Redesigning a minibinder against LptA

The target is LptA from Halomonas anticariensis, a protein of the system that exports lipopolysaccharide to the bacterial outer membrane. The site is the edge of a beta sheet, where charged side chains border a hydrophobic patch.

Target sequence: MTRLFRSPSKPRFPSGLLMAGMLATLAALPVQALESDANAPIEVTADRLDLDEHAGTAIYTGDVDIQQGSMQLTGERVEILRNDAGEVTRITATGDRAYIEQRPAPDEPIVRGWGRKIIYHAAERRVELINQAELHQAHDTFDGGYVQYYLDSRTVQARSDVEGQERQRVRMTLNPEQE

Starting binder, 70 residues: SIERLRRRLEALLARLKANGAVDAEVVIDDENDDIKVRIEAGPAGKPRSRYLSYIADFLFSMMRDLRRES

Predicted complex (target, then binder):
Amino acid sequence: MTRLFRSPSKPRFPSGLLMAGMLATLAALPVQALESDANAPIEVTADRLDLDEHAGTAIYTGDVDIQQGSMQLTGERVEILRNDAGEVTRITATGDRAYIEQRPAPDEPIVRGWGRKIIYHAAERRVELINQAELHQAHDTFDGGYVQYYLDSRTVQARSDVEGQERQRVRMTLNPEQE
Amino acid sequence: SIERLRRRLEALLARLKANGAVDAEVVIDDENDDIKVRIEAGPAGKPRSRYLSYIADFLFSMMRDLRRES
């Protein structure tokens, strides 16, 4: 036998001036939020793969297409080098021409590059375009024997003279329609 | 052991072979402490798969572990 007891509750109005404790909260931003490509799985299309564990190399041959997030790399031959911890440190593509594209940030246009040899340095996020090099960054183009591009700073460096090979003059086209 | 490593590599490669997308060969060179793997496109055409990169990661990880055991 259970009886519920009901009593009217009086509203209570606590009054008091709260001293606002100035809580300086330092918002910690995730360091890796803009590096999603580096953490994405690598997907490959190729005719052939040769692995050599001692050398730390994976060599893909035959109309190679490699994708990691927004990064795409194509060539006739691609070598992926890993360190002893199994981390990719360098990707080298060769072809007539090898091609790379990558979105530097979520709201940035895709950067496209060509060269007979392309070297991607994963730790530095740096791309080298070597021999018949061409880089398209938004509406800008850069041509030469050697073009270097830093994905994070979006810095471009180009040179015309590649010793021991044919000279390829540097050309730059800036689109004036950006008003 | 090397034989156990070979069986595990061949089991991983069997997934790619079952799709008809690849032919694969494993060569173990115990004399030079090395393992080489060759994977070629099969009759169905070029494979597009993260499995190609997973096999590389698996090989490098297993050889590191094998060297520490020996």
């Amino acid at each position: 036998m259970t009886r519920l007891f009901r009593s009217p509750s009086k509203p209570r109005f606590p009054s008091g001036l709260l001293m606002a404790g100035m809580l300086a909260t330092l918002a910690a931003l995730p360091v890796q939020a803009l590096e999603s490509d580096a953490n994405a799985p690598i997907e490959v299309t190729a005719d052939r793969l040769d692995l050599d564990e001692h050398a730390g190399t994976a060599i893909y041959t035959g109309d190679v297409d490699i994708q990691q997030g927004s990064m795409q790399l194509t060539g006739e031959r691609v070598e992926i080098l890993r360190n002893d911890a199994g981390e990719v440190t360098r990707i080298t593509a060769t072809g007539d021409r090898a091609y790379i594209e990558q979105r530097p940030a979520p709201d940035e246009p895709i950067v496209r590059g060509w060269g007979r040899k392309i070297i991607y340095h994963a730790a530095e996020r740096r791309v080298e375009l070597i021999n018949q090099a061409e880089l398209h960054q938004a509406h800008d183009t850069f041509d030469g024997g050697y073009v270097q591009y830093y994905l994070d700073s979006r810095t471009v460096q180009a040179r015309s003279d590649v010793e021991g090979q044919e000279r390829q003059r540097v050309r730059m086209t800036l689109n004036p329609e950006q008003e | 052991s090397i034989e156990r490593l070979r069986r595990r590599l061949e089991a991983l490669l069997a997934r790619l072979k079952a799709n008809g997308a690849v032919d694969a060969e494993v060569v173990i060179d115990d004399e030079n402490d090395d393992i080489k793997v060759r994977i070629e496109a099969g009759p169905a055409g070029k494979p597009r798969s993260r499995y190609l990169s997973y096999i590389a990661d698996f090989l490098f990880s297993m050889m590191r572990d094998l060297r520490r055991e020996s």

The binder's second strand pairs with the backbone of target Asp47, Leu49, Leu51 and Glu53, while its second helix lies against target Ile42, Val44, Leu49, Leu51 and Tyr60. The structures are computed, and every effect on binding is a prediction drawn from them, not a measurement. Each step mutates the reference, meaning the best design so far, and is compared with it.

Step 1 makes S53Y in the binder's second helix, and predicted affinity rises. Serine touches target Ile42 and hydrogen bonds to its backbone, whereas tyrosine lies against Ile42, Val44 and Ile80. The ring probably covers hydrophobic surface that serine cannot reach. The pose also shifts, and binder Arg48 gains a salt bridge to target Asp47, so some of the benefit may be indirect. This design becomes the reference.

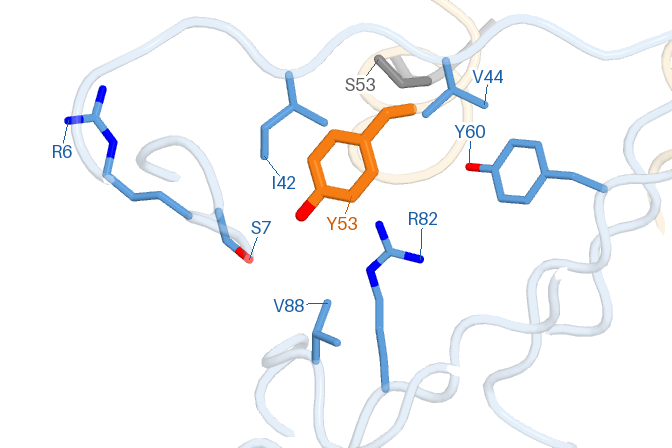
S53Y near target Ile42, Val44 and Tyr60, with the old binder laid onto the new pose, the old side chain gray, the new one orange and target residues blue. Each close-up shows one of several predicted models, with close polar atoms joined by dashes; some don't hold up in repeat predictions, and the text doesn't count them.

Step 2 combines K36R and L52M, and the design ranks about the same. Arginine rests against target Asp52 just as lysine does. Binder Leu52 touches target Thr45, Ala46 and Tyr60; in a shifted pose, methionine touches Val44 and makes a backbone hydrogen bond to Tyr60. Both swaps preserve the general chemistry, which may explain the tie. The reference stays.

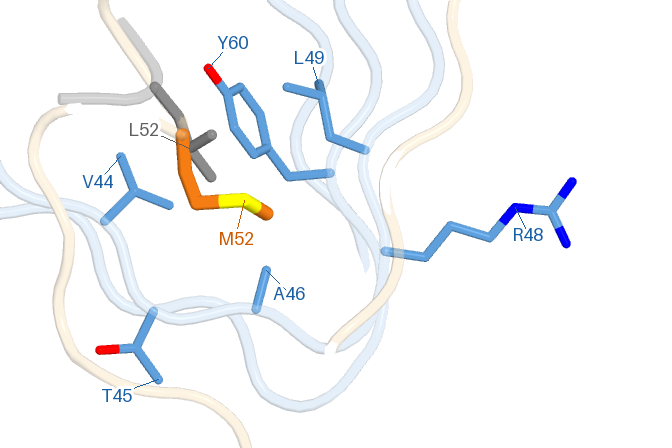
L52M beside target Val44, Thr45, Ala46 and Tyr60.

In step 3, V37G with F60Y ranks far worse. In the reference, binder Val37 pairs with and touches target Leu51, and binder Phe60 nestles among target residues including Leu51, Gly56, Thr57 and Arg82. The mutant has no reliable pose, so explanations are tentative: glycine may loosen the pairing strand, and tyrosine's hydroxyl may not fit the snug site. Neither mutation is kept.

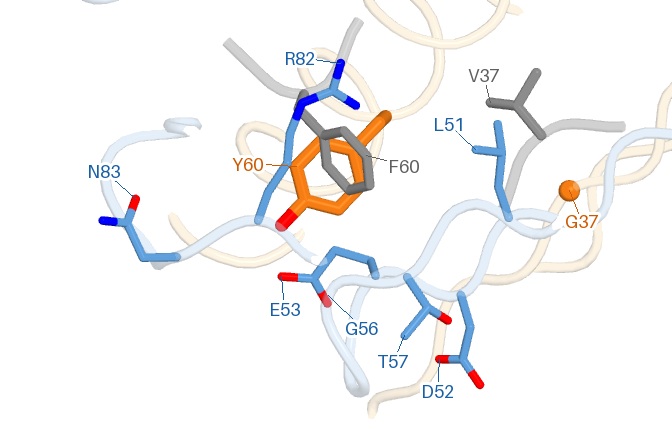
F60Y and V37G with target Leu51, Gly56, Thr57 and Arg82.

Step 4 tries E40A and A56Y, which underperform in silico and are dropped. Alanine cannot make the salt bridge that binder Glu40 forms with target Arg48, and tyrosine may be too bulky where binder Ala56 sits against target Leu49. The complex cannot be modelled with confidence, so neither idea can be checked.

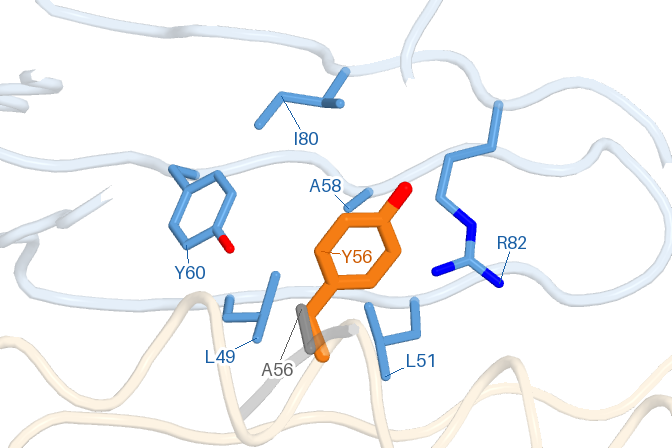
A56Y among target Leu49, Leu51, Ala58 and Tyr60.

With D57G and R64M in step 5, the modelled interaction gets weaker. Binder Asp57 forms salt bridges to target Lys10 and Arg82, while glycine only grazes Arg82. Methionine settles against target Gly86, which the arginine hardly reaches. That small gain plausibly fails to offset the lost charge pairing and glycine's tendency to destabilize a helix. The reference is unchanged.

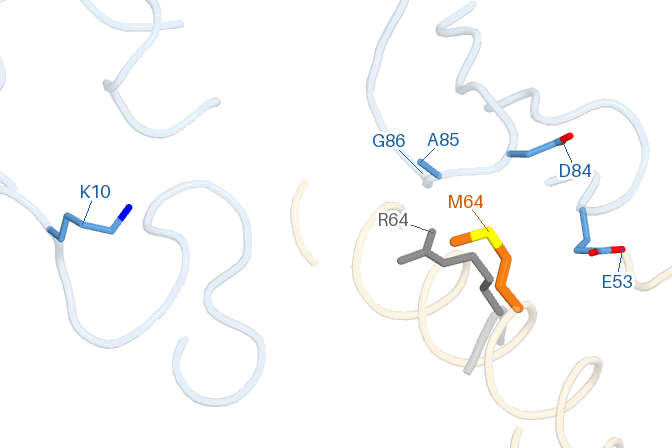
R64M near target Asp84, Ala85 and Gly86.

Step 6 introduces R50K and Y53S, and predicted affinity falls. Binder Arg50 has a salt bridge to target Glu43, a contact with Thr45 and a backbone bond with Val44; lysine merely touches Glu43. Serine keeps target Ile42 but gives up Val44 and Ile80. Undoing the first step likely accounts for at least part of the decline, and both mutations are discarded.

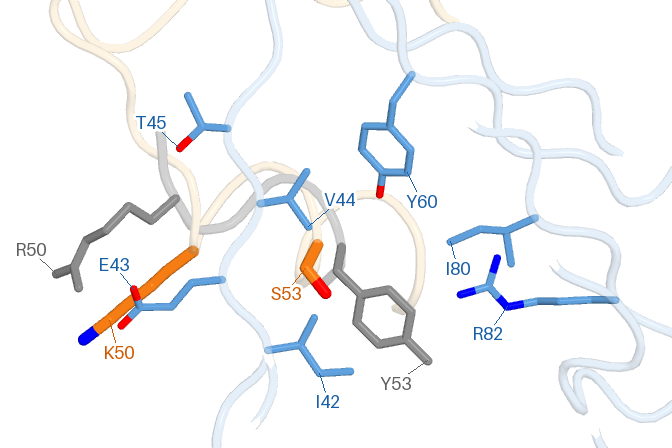
Y53S and R50K with target Ile42, Glu43, Val44 and Ile80.

Step 7 pairs R38D with F60N and ranks far lower. Binder Arg38 forms a salt bridge with target Asp50, which an aspartate would be expected to repel. Asparagine, small and polar, is also an unlikely substitute for the phenyl ring beside target Leu51. No dependable pose emerges to separate these effects, and the reference stands.

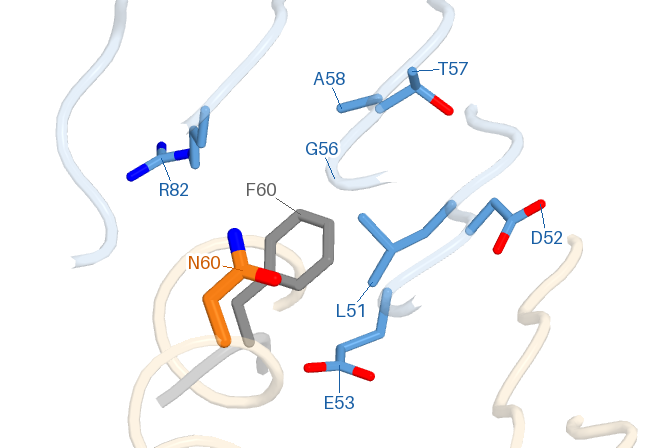
F60N among target Leu51, Gly56, Thr57 and Arg82.

In step 8, I39M and F60M together rank worse. Binder Met39 keeps isoleucine's backbone pairing and packing with target Leu49. Binder Met60 still touches target Leu51 and Gly56, but loses the ring's other neighbours, including Thr57 and Arg82, as the pose shifts. This suggests that shape matters here as well as hydrophobicity, although I39M may contribute. The pair is set aside.

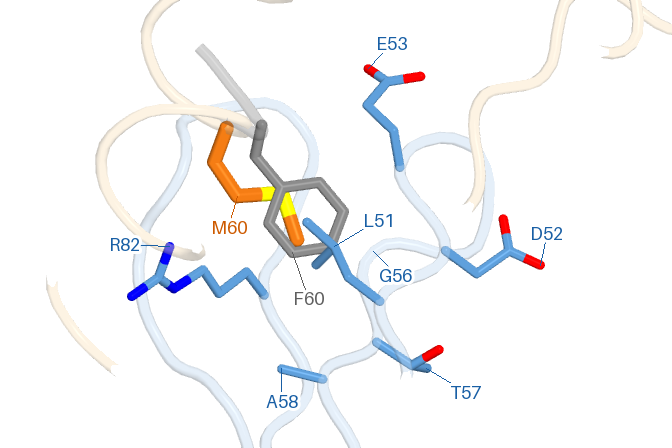
F60M with target Leu51, Gly56, Ala58 and Arg82.

Step 9 brings V37I and Y54Q, and the design outperforms the reference in silico. Isoleucine, beta-branched like valine and so well suited to a strand, keeps the same pairing and packing with target Leu51. Glutamine retains tyrosine's hydrogen bond to the backbone of target Ile42 but sheds its packing against Pro8 and Ile42. These contacts do not explain the gain. Both mutations carry forward.

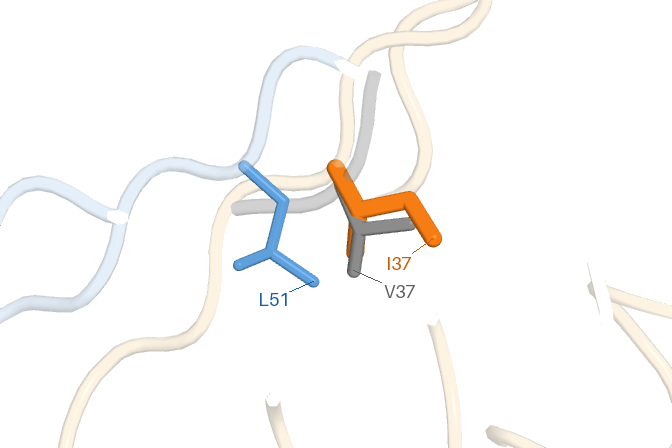
V37I beside target Leu51.

Step 10 tests K36R with L59Y, and the modelled interaction gets weaker. Arginine loses lysine's contact with target Asp52. Tyrosine extends beyond leucine's partner, target Leu51, to touch Asp52 and hydrogen bond to the Glu53 backbone. Meanwhile binder Ile35 loses its backbone pairing with that same Glu53, and binder Asp34 lets go of target His54. The new ring may win its contacts by displacing the end of the strand. Neither mutation is retained.

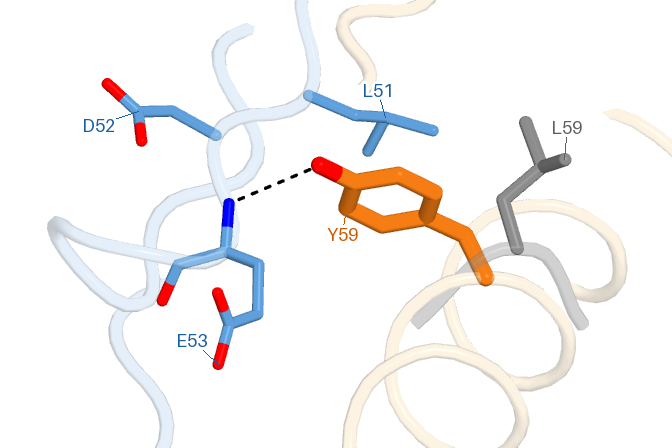
L59Y beside target Leu51, Asp52 and Glu53.

With D34Y and M62Q in step 11, the design ranks higher. Binder Asp34 hydrogen bonds to the backbone of target His54 but sits near the acidic Asp52 and Glu53. Tyrosine keeps contact with His54 and removes the negative charge, which probably eases repulsion. Binder position 62 has no lasting target contact before or after, and its contribution is unknown. Both mutations join the reference.

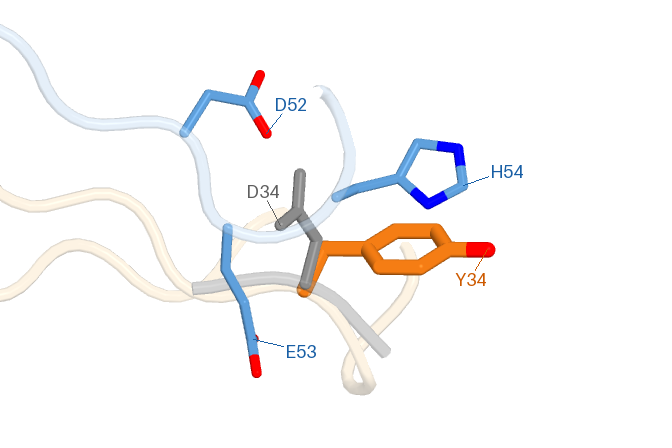
D34Y near target Asp52, Glu53 and His54.

Step 12 makes R50L and A56L, and predicted affinity falls sharply. Binder Leu50 only brushes the target, losing arginine's packing against Glu43 and Thr45 and its backbone bond with Val44. Binder Leu56 presses on target Ala58 and Tyr60, which alanine scarcely touches. A loosened loop, crowding under the helix, or both could be responsible. The reference remains.

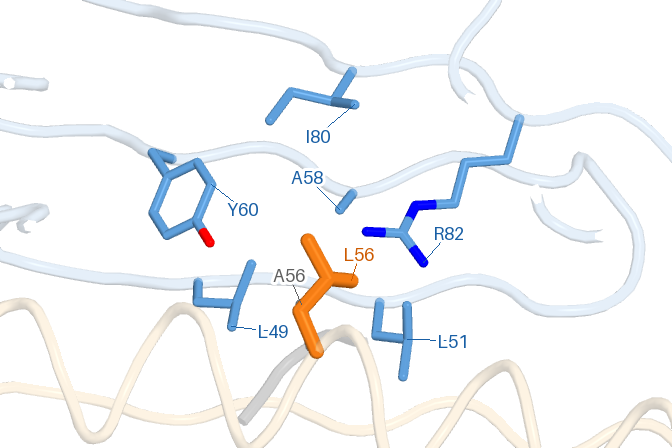
A56L among target Leu49, Ala58, Tyr60 and Ile80.

In step 13, A41V with R50E ranks far worse and is dropped. Valine preserves alanine's backbone pairing with target Asp47. Glutamate keeps the backbone bond with target Val44 but, unlike arginine, puts a negative charge beside Glu43. Binder Arg48 also loses its hold on target Thr45 and Ala46. Repulsion may unsettle the loop, though the bulkier valine cannot be excluded.

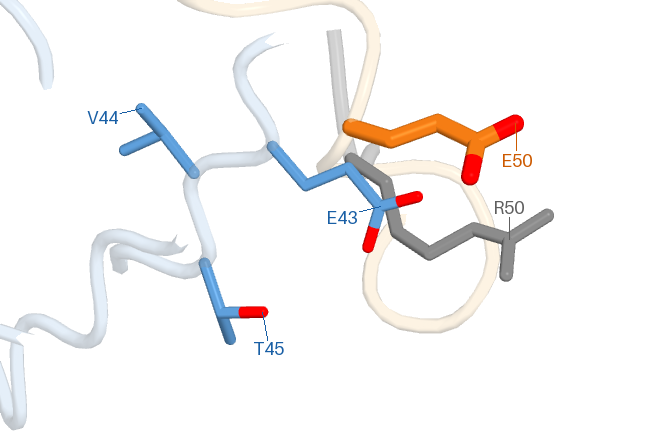
R50E beside target Glu43, Val44 and Thr45.

Step 14 combines S49P and M63I, and the modelled interaction gets stronger. Proline, like serine, only skims target Val44 and Thr45, and isoleucine touches target Glu53 as methionine does. The contacts offer no clear cause, although proline might stiffen the binder's loop in a useful shape. This design is the new reference.

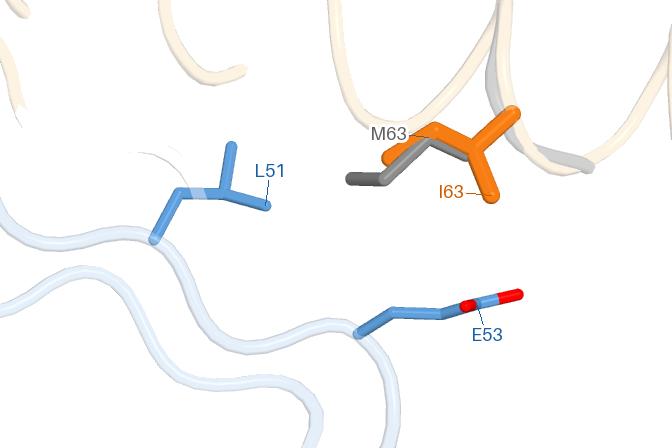
M63I near target Leu51 and Glu53.

Step 15 introduces G20F and Y34S, and the design ranks better. Neither residue at binder position 20 makes a stable target contact. Serine touches target Glu53 as well as tyrosine's partner His54, and binder Asn32 gains a hydrogen bond to His54. A smaller neutral side chain may let the neighbouring loop approach, though an indirect effect of G20F is possible. Both mutations are kept.

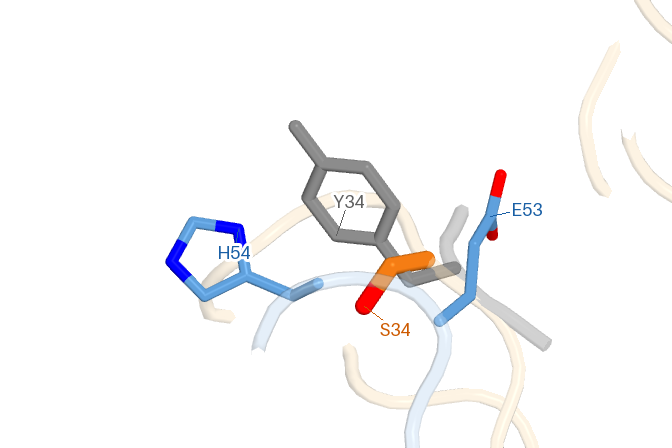
Y34S beside target Glu53 and His54.

With L52Y and Y53V in step 16, the design underperforms in silico by a wide margin. Compared with leucine, binder Tyr52 gains target Leu49 but loses Thr45 and Ala46. Binder Val53 keeps target Ile42 and Val44 but lacks tyrosine's reach to Ile80, Ser7 and the Phe5 backbone. This fits the earlier advantage of tyrosine over serine, although L52Y may share the blame. Neither is adopted.

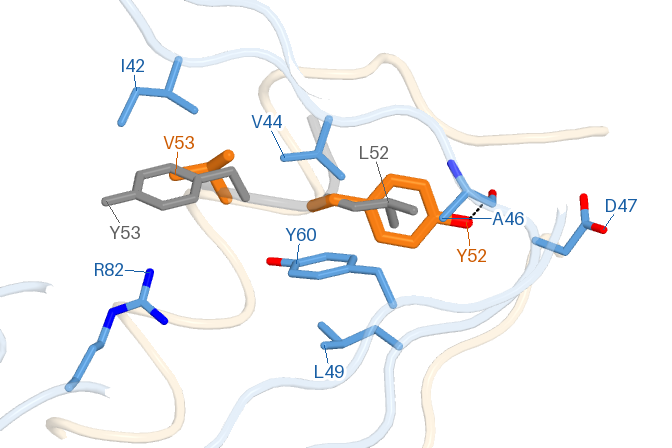
Y53V and L52Y with target Ile42, Val44, Leu49 and Tyr60.

The best design overall is the one from step 15, which has a confidently predicted interface and ranks far better than the start. Its net mutations are G20F, D34S, V37I, S49P, S53Y, Y54Q, M62Q and M63I.

Final binder: SIERLRRRLEALLARLKANFAVDAEVVIDDENDSIKIRIEAGPAGKPRPRYLYQIADFLFSQIRDLRRES

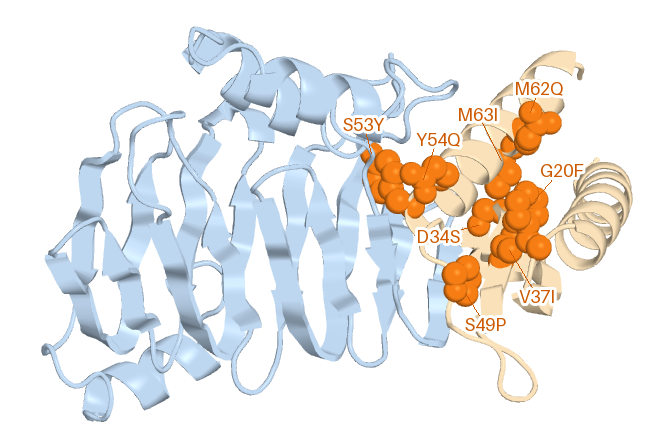
The final complex, with the target pale blue, the binder pale orange and side chains that differ from the start as orange spheres.

Against this target, the predictions favor a binder that extends the sheet through backbone pairing at its positions 35, 37, 39 and 41, with beta-branched side chains at 37 and 39. On the binder's helix they favor Tyr53 reaching across target Ile42, Val44 and Ile80, Phe60 between target Leu51 and Arg82, leucine or perhaps methionine at 52, and a small residue at 56. Only Tyr53 is tested alone, so the other preferences are inferred from paired mutations.

Around this core, the predictions favor complementary charge: binder Arg38 by target Asp50, binder Arg48 by target Asp47, binder Arg50 near target Glu43, binder Asp57 by target Arg82, and a neutral residue at binder position 34. They argue against acidic side chains facing the target's acidic edge, glycine in the pairing strand or contact helix, replacing binder Phe60, and added bulk at binder positions 56 and 59.